# Nanobody replacements against an ASCH domain-containing protein from Rothia nasimurium

Target: MKALLNGQKTATSSLYRHYVESGEDLPGVGQTELVIDSAGQPVCLLETTRVELVEAHDVTDEFVRAEGEGFDSWDEWWRAHRDFWSQGDEGMPVTPKDLVVCQWVKLVAP

Starting nanobody: EVQLVESGGGLVQAGGSLRLSCAASGSISSKNVMGWYRQAPGKQRVVVASIYGEDRTHYSNSVKGRFTISRDNAKNTVYLQMNSLKPEDTAVYYCWLWERVLPQYWGQGTQVTVSS

Co-folded model of the target and the binder:
Amino acid sequence: MKALLNGQKTATSSLYRHYVESGEDLPGVGQTELVIDSAGQPVCLLETTRVELVEAHDVTDEFVRAEGEGFDSWDEWWRAHRDFWSQGDEGMPVTPKDLVVCQWVKLVAP
Amino acid sequence: EVQLVESGGGLVQAGGSLRLSCAASGSISSKNVMGWYRQAPGKQRVVVASIYGEDRTHYSNSVKGRFTISRDNAKNTVYLQMNSLKPEDTAVYYCWLWERVLPQYWGQGTQVTVSS
């Protein structure tokens, strides 16, 4: 949240199969999202500016840095994201061939 | 530019089967996702099934085990075999294509109606 508000975080990533399995619509360019905190208070409004669908091993260092989470390399990014995405999966390993939704965002408001 | 043409929709009794086809024309890279969304009356559209490359398939939990997606890359055509159909599968089914960074493409939709 802090990195999002100070502009260090301009991208986010999600595992593609989670969108399909849950039946959620994929993010679209021009889509706006209201970010709320744990108390339900509005924090900011984001607009999706670019969306890519790539295999995890094709995620670029540029995207990794844009996520603003303190990773400087694909290897660091991959370990953290693989571990995160593997939580709750019922024996379905997450591999570098899995599809990742790469989403660039811009802050529209506070 | 890409054009998507769907076929194969119709009316079927519950428990029955239908096969949808979608042919894509135009310049298409080898790394793309093709698949199907559906939209029931008064509901948001949702992804039903997709295929990446030749054989990497993904299904919504609501259709796993009943629907099978496949493609013929030589014809740029994707198929959705829908078995054990239920009334809740009634929707307009849209063919859909996404080439990584390019815009998503959508067909005009084909109606599937499952009667009880």

On the target, the site spanned a helix carrying Tyr16, Arg17, Val20 and Glu21, a loop with Asp25 and Leu26, a strand from Val51 to Glu55, and nearby Asp58, Lys97 and Leu99.

All structures and binding effects here were computed, not measured, and may be mistaken. Numbering runs sequentially along each chain, with no antibody scheme. Residues belong to the nanobody unless marked as the target's. Each design was built on, and compared with, the best design so far.

## p.Lys31Ser + p.Ser50Asp

Lys31 in CDR1 grazed target Glu55 and Asp58, while Ser50 in CDR2 hydrogen-bonded to target Tyr16. The pair was predicted to hurt binding badly. No reliable pose emerged, perhaps because Asp50 buried a charge against an acidic target.

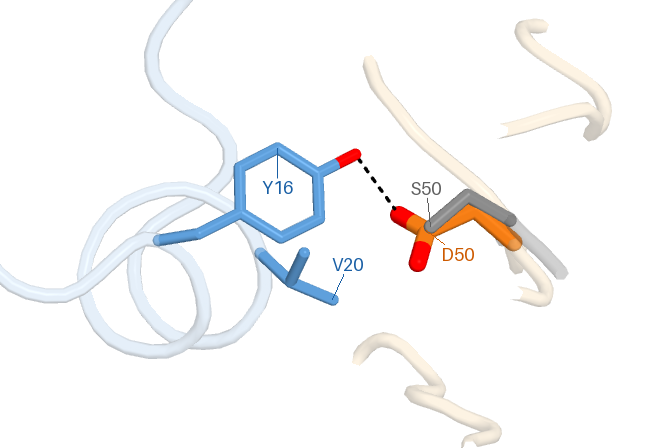
p.Ser50Asp near target Tyr16 and Val20, with old side chains gray, new ones orange and target residues blue throughout. In every panel, a dashed line is a polar contact in that particular model; only those that persist from model to model count as bonds in the text.

## p.His58Asn + p.Tyr59Phe

In CDR2, His58 lay against target Tyr16, Arg17 and Val20, and Tyr59 skimmed target Val20 and Glu21. Predicted binding stayed put, so neither was kept. Asn58 retained only target Val20 and Phe59 remained peripheral, suggesting a tolerant edge.

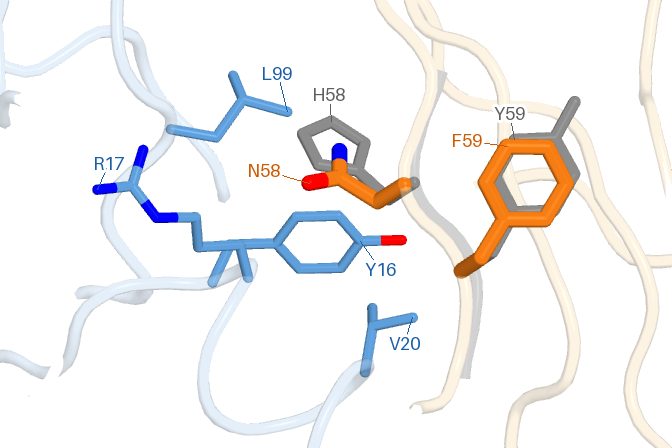
p.His58Asn + p.Tyr59Phe near target Tyr16, Arg17 and Val20.

## p.Arg56Phe + p.Arg100Pro

Arg56 in CDR2 formed a salt bridge with target Glu55 and hydrogen-bonded to the target's Lys97 backbone. Arg100 in CDR3 only brushed the target strand. Predicted affinity fell sharply, and the complex could not be placed reliably. Phenylalanine cannot make those polar bonds, and proline may have distorted CDR3.

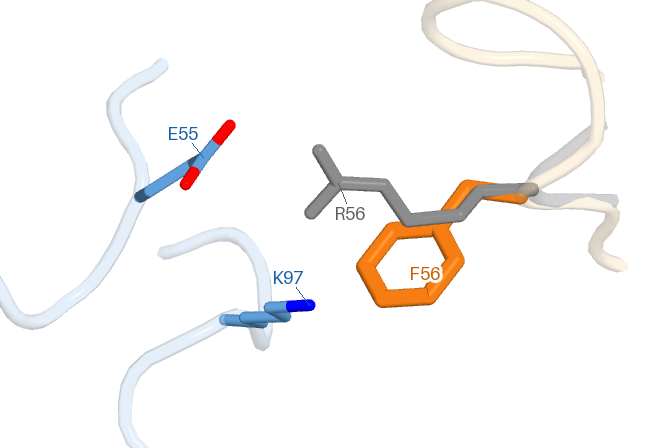
p.Arg56Phe near target Glu55 and Lys97.

## p.Arg56Trp + p.Arg100Asn

The same arginines were replaced, one bonded to the target and one skimming it. I read the prediction as a loss for binding. Trp56 hardly reached the target, Asn100 stayed marginal, and Lys64 lost its salt bridge to target Glu21. The missing Arg56 bonds plausibly contributed.

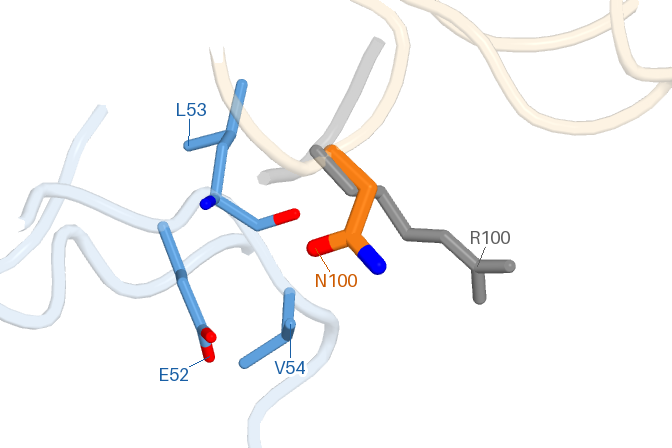
p.Arg100Asn near target Glu52, Leu53 and Val54.

## p.Tyr52Leu + p.Trp98Tyr

Tyr52 in CDR2 rested on target Glu55 and Leu99, hydrogen-bonding to the former. Trp98 in CDR3 covered target Leu26, Val51, Glu52 and Leu53. Modelled binding suffered greatly, with no trustworthy pose. Shrinking both aromatics may have removed too much hydrophobic cover.

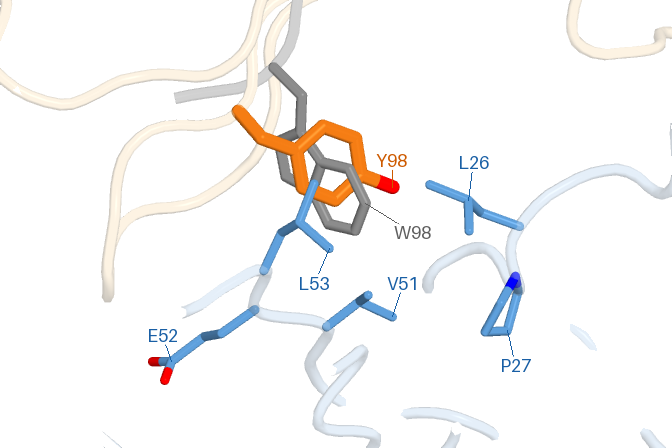
p.Trp98Tyr near target Leu26, Val51 and Leu53.

## p.Arg100Tyr + p.Val101Arg

Arg100 had little contact, and its CDR3 neighbor Val101 leaned on target Glu52. Predicted binding went up, making this the best design so far.

Tyr100 lay along target Val54, Glu55 and Asp58, hydrogen-bonding to the Glu55 backbone and to Asp58. Arg101 formed a salt bridge with target Glu52, touched target Val54, paired backbones with target Leu53 and hydrogen-bonded to the target's Asp58 backbone. Together they probably gripped the acidic strand more fully.

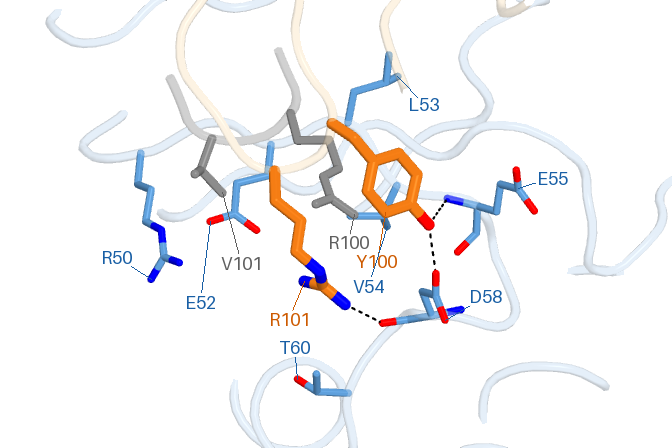
p.Arg100Tyr + p.Val101Arg near target Glu52 to Glu55 and Asp58.

## p.Tyr52Phe + p.Arg56Ser

Tyr52 hydrogen-bonded to target Glu55, and Arg56 to the target's Lys97 backbone. Computed affinity dropped. Phe52 preserved the packing but lacked the hydroxyl, while Ser56 made no lasting contact, so either lost bond could have mattered.

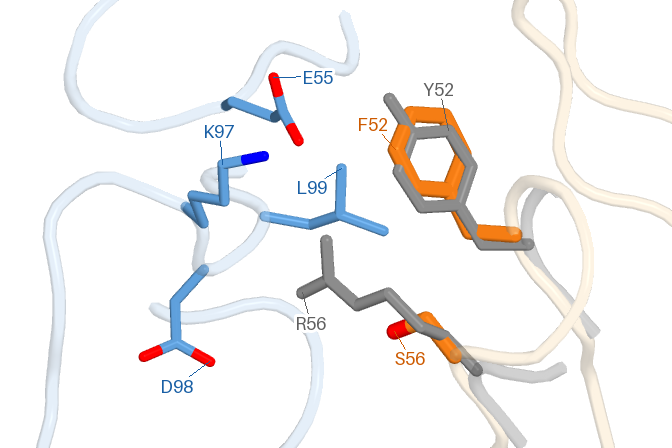
p.Tyr52Phe + p.Arg56Ser near target Glu55, Lys97 and Leu99.

## p.Val33Leu + p.Tyr52Lys

Val33 in CDR1 touched target Leu53, and Tyr52 covered target Glu55 and Leu99. To my eye, the prediction was a heavy loss. No dependable pose formed, possibly because lysine was a poor substitute for a ring against target Leu99.

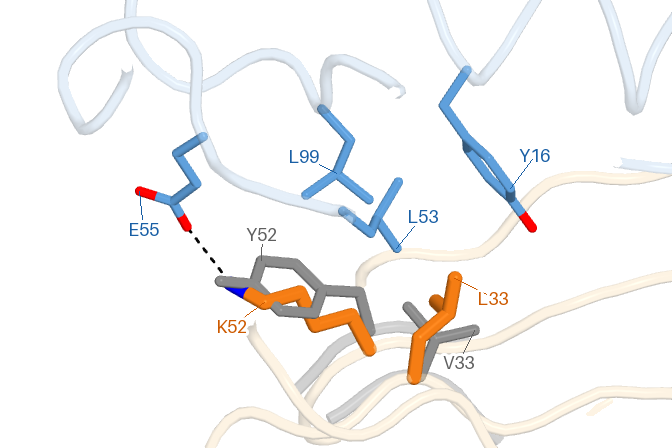
p.Val33Leu + p.Tyr52Lys near target Leu53, Glu55 and Leu99.

## p.Arg56Gly + p.Trp98Phe

Arg56 held the target's Lys97 backbone, and Trp98 filled the patch around target Leu26, now including target Val101. These replacements hurt predicted binding. Gly56 lost contact, whereas Phe98 kept the patch except target Val101. Lost contact or a floppier CDR2 could explain it.

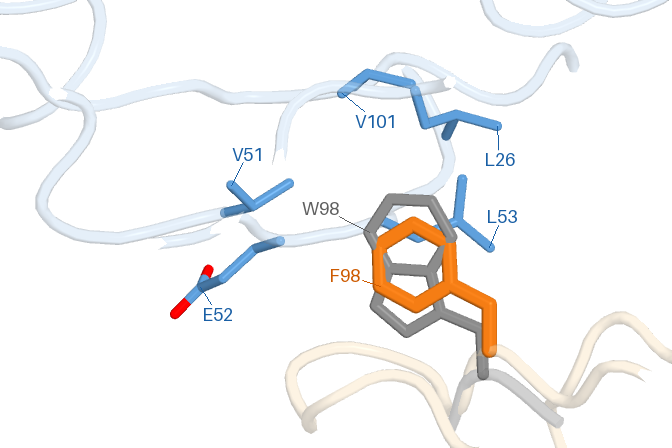
p.Trp98Phe near target Leu26, Leu53 and Val101.

## p.Val33Leu + p.Tyr59Trp

Val33 sat against target Leu53, with Tyr59 at the fringe of the target helix. Expected binding was about the same, and neither was retained. Leu33 additionally reached target Tyr16, but Asn61 lost its backbone bond to target Glu21, so gains and losses may have cancelled.

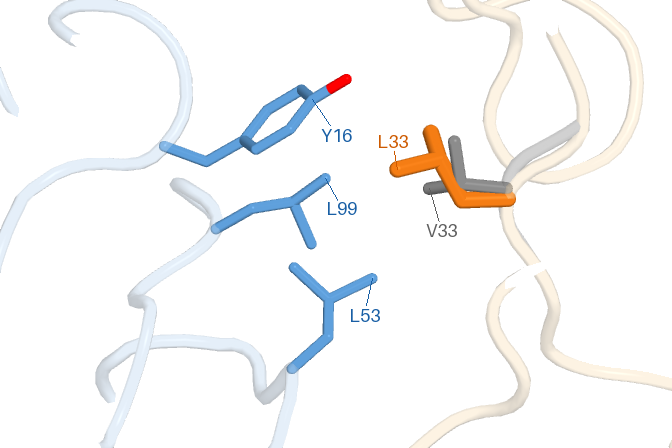
p.Val33Leu near target Tyr16, Leu53 and Leu99.

## p.Val33Leu + p.Tyr100Leu

Val33 contacted target Leu53, and Tyr100 hydrogen-bonded to target Glu55 and Asp58. Predicted affinity rose, and this became the best design so far.

Leu33 spanned target Tyr16 and Leu53, while Leu100 settled on target Leu53 and Val54. Nonpolar packing around target Leu53 apparently outweighed losing the tyrosine's bonds and framework Arg45's salt bridge to target Asp25. Neither replacement was tested alone.

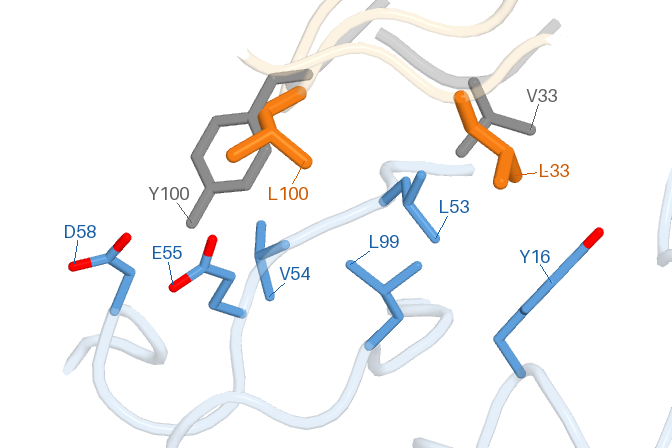
p.Val33Leu + p.Tyr100Leu near target Tyr16, Leu53 and Val54.

## p.Gly53Asp + p.Leu102Gly

Neither Gly53 in CDR2 nor Leu102 in CDR3 had steady target contact. I count the modelled result as a gain, and both were carried forward.

The new residues made no steady contact either, so direct interactions did not explain it. The loops may have shifted: Leu33 reached target Leu99, Ser50 nestled against target Tyr16, and Arg56 regained its salt bridge to target Glu55, although Tyr52 and Lys31 lost their bonds to that glutamate.

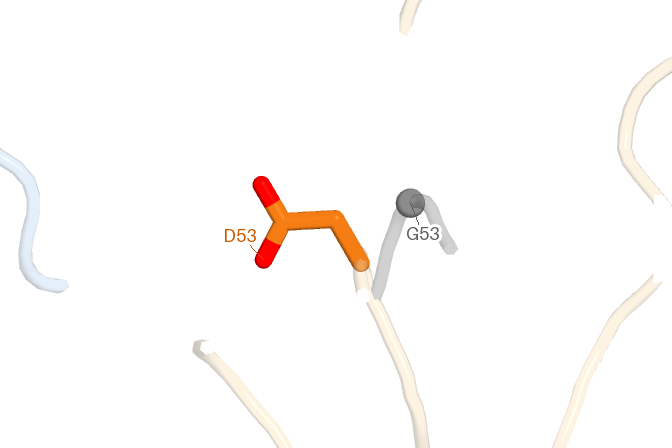
p.Gly53Asp, with no target residue close enough to draw.

## p.Tyr52Gly + p.Arg56Trp

Tyr52 rested on target Leu99, and Arg56 engaged target Glu55 and Lys97. The pair was computed to weaken binding. Gly52 lost contact and Trp56 merely grazed target Lys97, which probably loosened CDR2's hold.

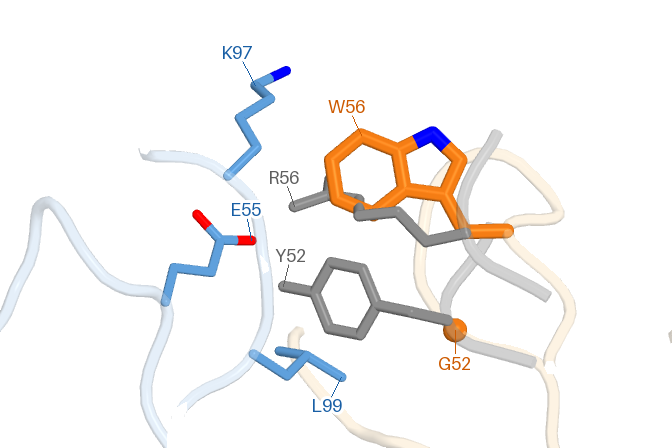
p.Tyr52Gly + p.Arg56Trp near target Glu55, Lys97 and Leu99.

## p.Arg56Ser + p.Arg101Val

These arginines formed salt bridges with target Glu55 and Glu52, respectively. Predicted binding went down. Ser56 had no stable contact, and Val101 kept only the backbone pairing with target Leu53. Removing both positive charges likely suited the acidic strand poorly.

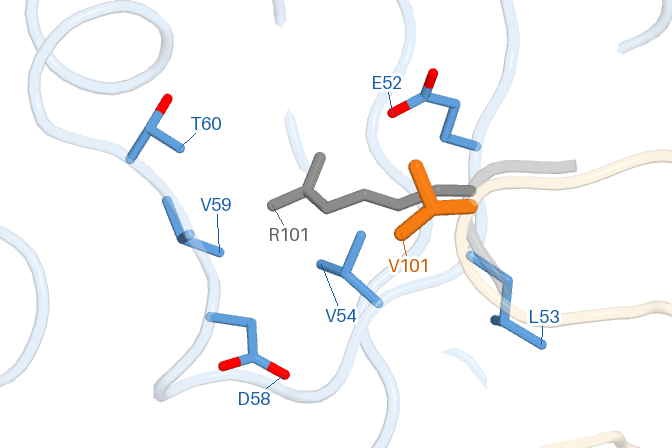
p.Arg101Val near target Glu52, Leu53 and Asp58.

## p.Ser50Lys + p.Leu100Tyr

Ser50 was tucked against target Tyr16, hydrogen-bonding to it, and Leu100 touched target Leu53 and Val54. Modelled affinity fell steeply. Tyr100 recovered its earlier bonds, but Lys50 only skimmed target Tyr16 and Leu26. Since tyrosine had been accommodated before, I suspect lysine was too long and charged for this spot.

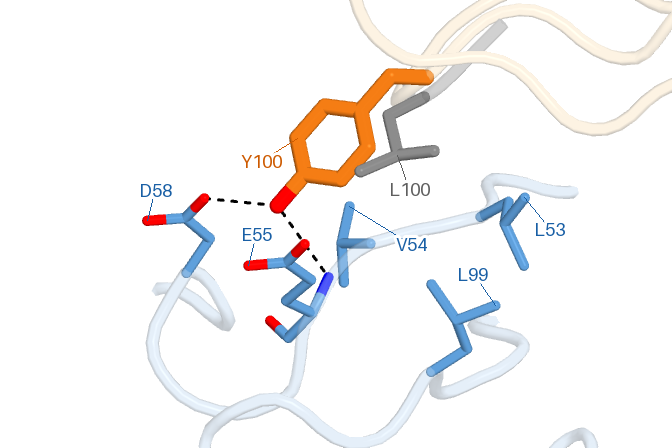
p.Leu100Tyr near target Val54, Glu55 and Asp58.

## p.Trp98Val + p.Arg101Phe

Trp98 covered the hydrophobic patch around target Leu26, and Arg101 paired with target Glu52. I take the prediction as a large loss. Val98 reached only target Leu53. Phe101 kept the backbone pairing and lay on target Val54 and Asp58, but offered no salt bridge. Both deficits may have counted.

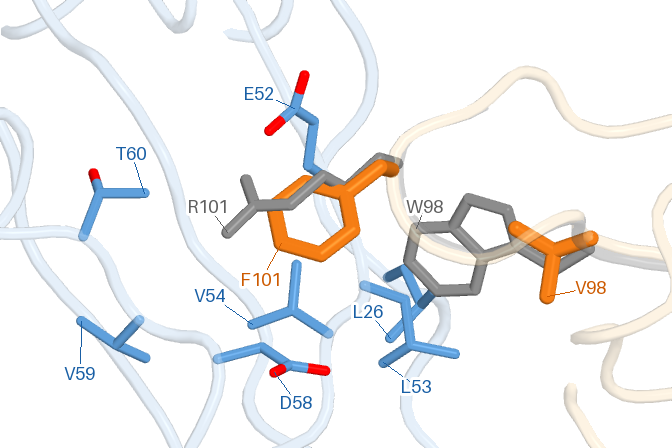
p.Trp98Val + p.Arg101Phe near target Leu26, Glu52 and Leu53.

## p.Trp98Phe + p.Leu100Tyr

Trp98 and Leu100 both touched target Leu53 and its neighbors. The pair neither helped nor hurt predicted binding and was not kept. Phe98 covered most of the tryptophan's patch, and Tyr100 again bonded to target Glu55 and Asp58. Their tolerance here points toward Gly56 and Lys50 as the likelier causes of the earlier losses.

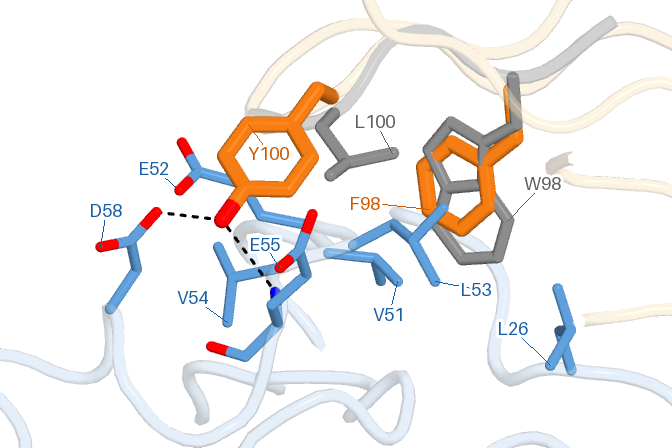
p.Trp98Phe + p.Leu100Tyr near target Leu26, Leu53 and Asp58.

## p.Arg56Gln + p.His58Asp

Arg56 held target Glu55 and Lys97, while His58 lay on the target helix. Computed binding stayed level, so the best design so far stood. Gln56 made only glancing contact, and Asp58 touched target Arg17 and Val20. New salt bridges, Asp53 to target Lys97 and Lys31 to target Glu55, may have compensated for the arginine.

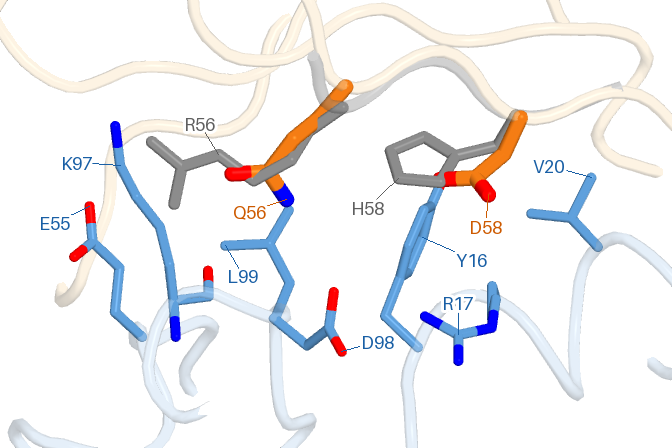
p.Arg56Gln + p.His58Asp near target Arg17, Val20, Glu55 and Lys97.

## p.Ser50Ile + p.Trp98Arg

Ser50 bonded to target Tyr16, and Trp98 covered target Leu26 and Leu53. Predicted affinity plunged, leaving no credible pose. Isoleucine removed a hydroxyl and added bulk, while arginine brought charge to a largely nonpolar patch. Either could have disrupted the fit.

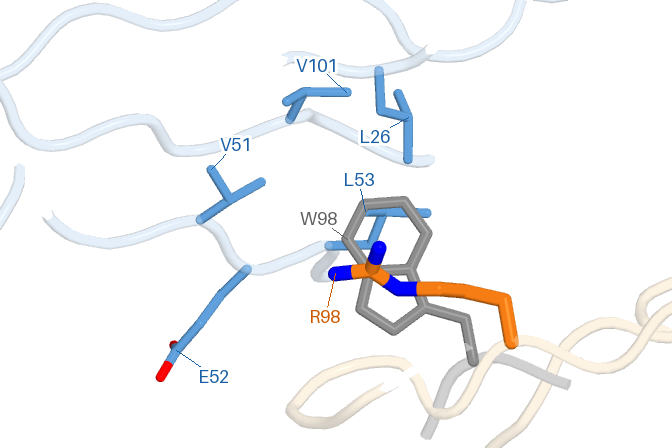
p.Trp98Arg near target Leu26, Val51 and Leu53.

## The final design and what this target wants

The best design overall carried p.Val33Leu + p.Gly53Asp + p.Arg100Leu + p.Val101Arg + p.Leu102Gly. It was predicted to bind far better than the starting nanobody, with a confidently modelled interface.

Final nanobody: EVQLVESGGGLVQAGGSLRLSCAASGSISSKNLMGWYRQAPGKQRVVVASIYDEDRTHYSNSVKGRFTISRDNAKNTVYLQMNSLKPEDTAVYYCWLWELRGPQYWGQGTQVTVSS

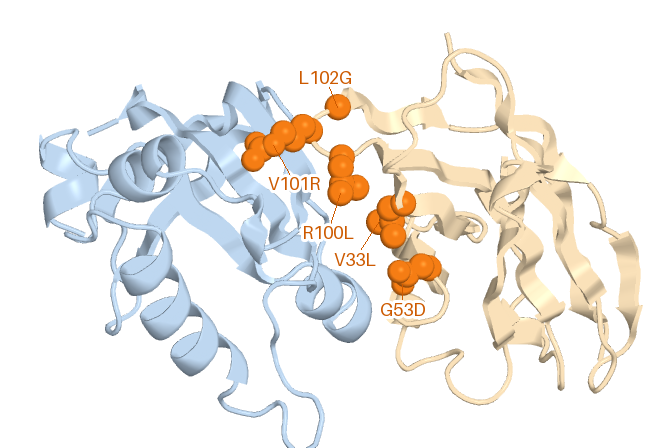
The final complex, with the target pale blue, the nanobody pale orange and changed side chains as orange spheres.

Replacements came in pairs, so single-position preferences are inferences. The predictions favor a hydrophobic center: Leu33 across target Tyr16, Leu53 and Leu99, Trp96 against target Tyr16 and Leu26, and tryptophan or perhaps phenylalanine at 98. They also favor Tyr52 over target Leu99, leucine or tyrosine at 100 along the strand, and a small hydrogen-bonding Ser50 beside target Tyr16.

Around that center, they favor Arg101 facing target Glu52 and Arg56 facing target Glu55 and Lys97, though Gln56 was tolerated alongside Asp58. Asp53 and Gly102 seemed to help indirectly as a pair, and positions 58 and 59 were forgiving.

The predictions argue against bulk or charge at 50, small or charged residues at 98, giving up Tyr52, aromatic or tiny residues at 56, and removing the positive charge at 101.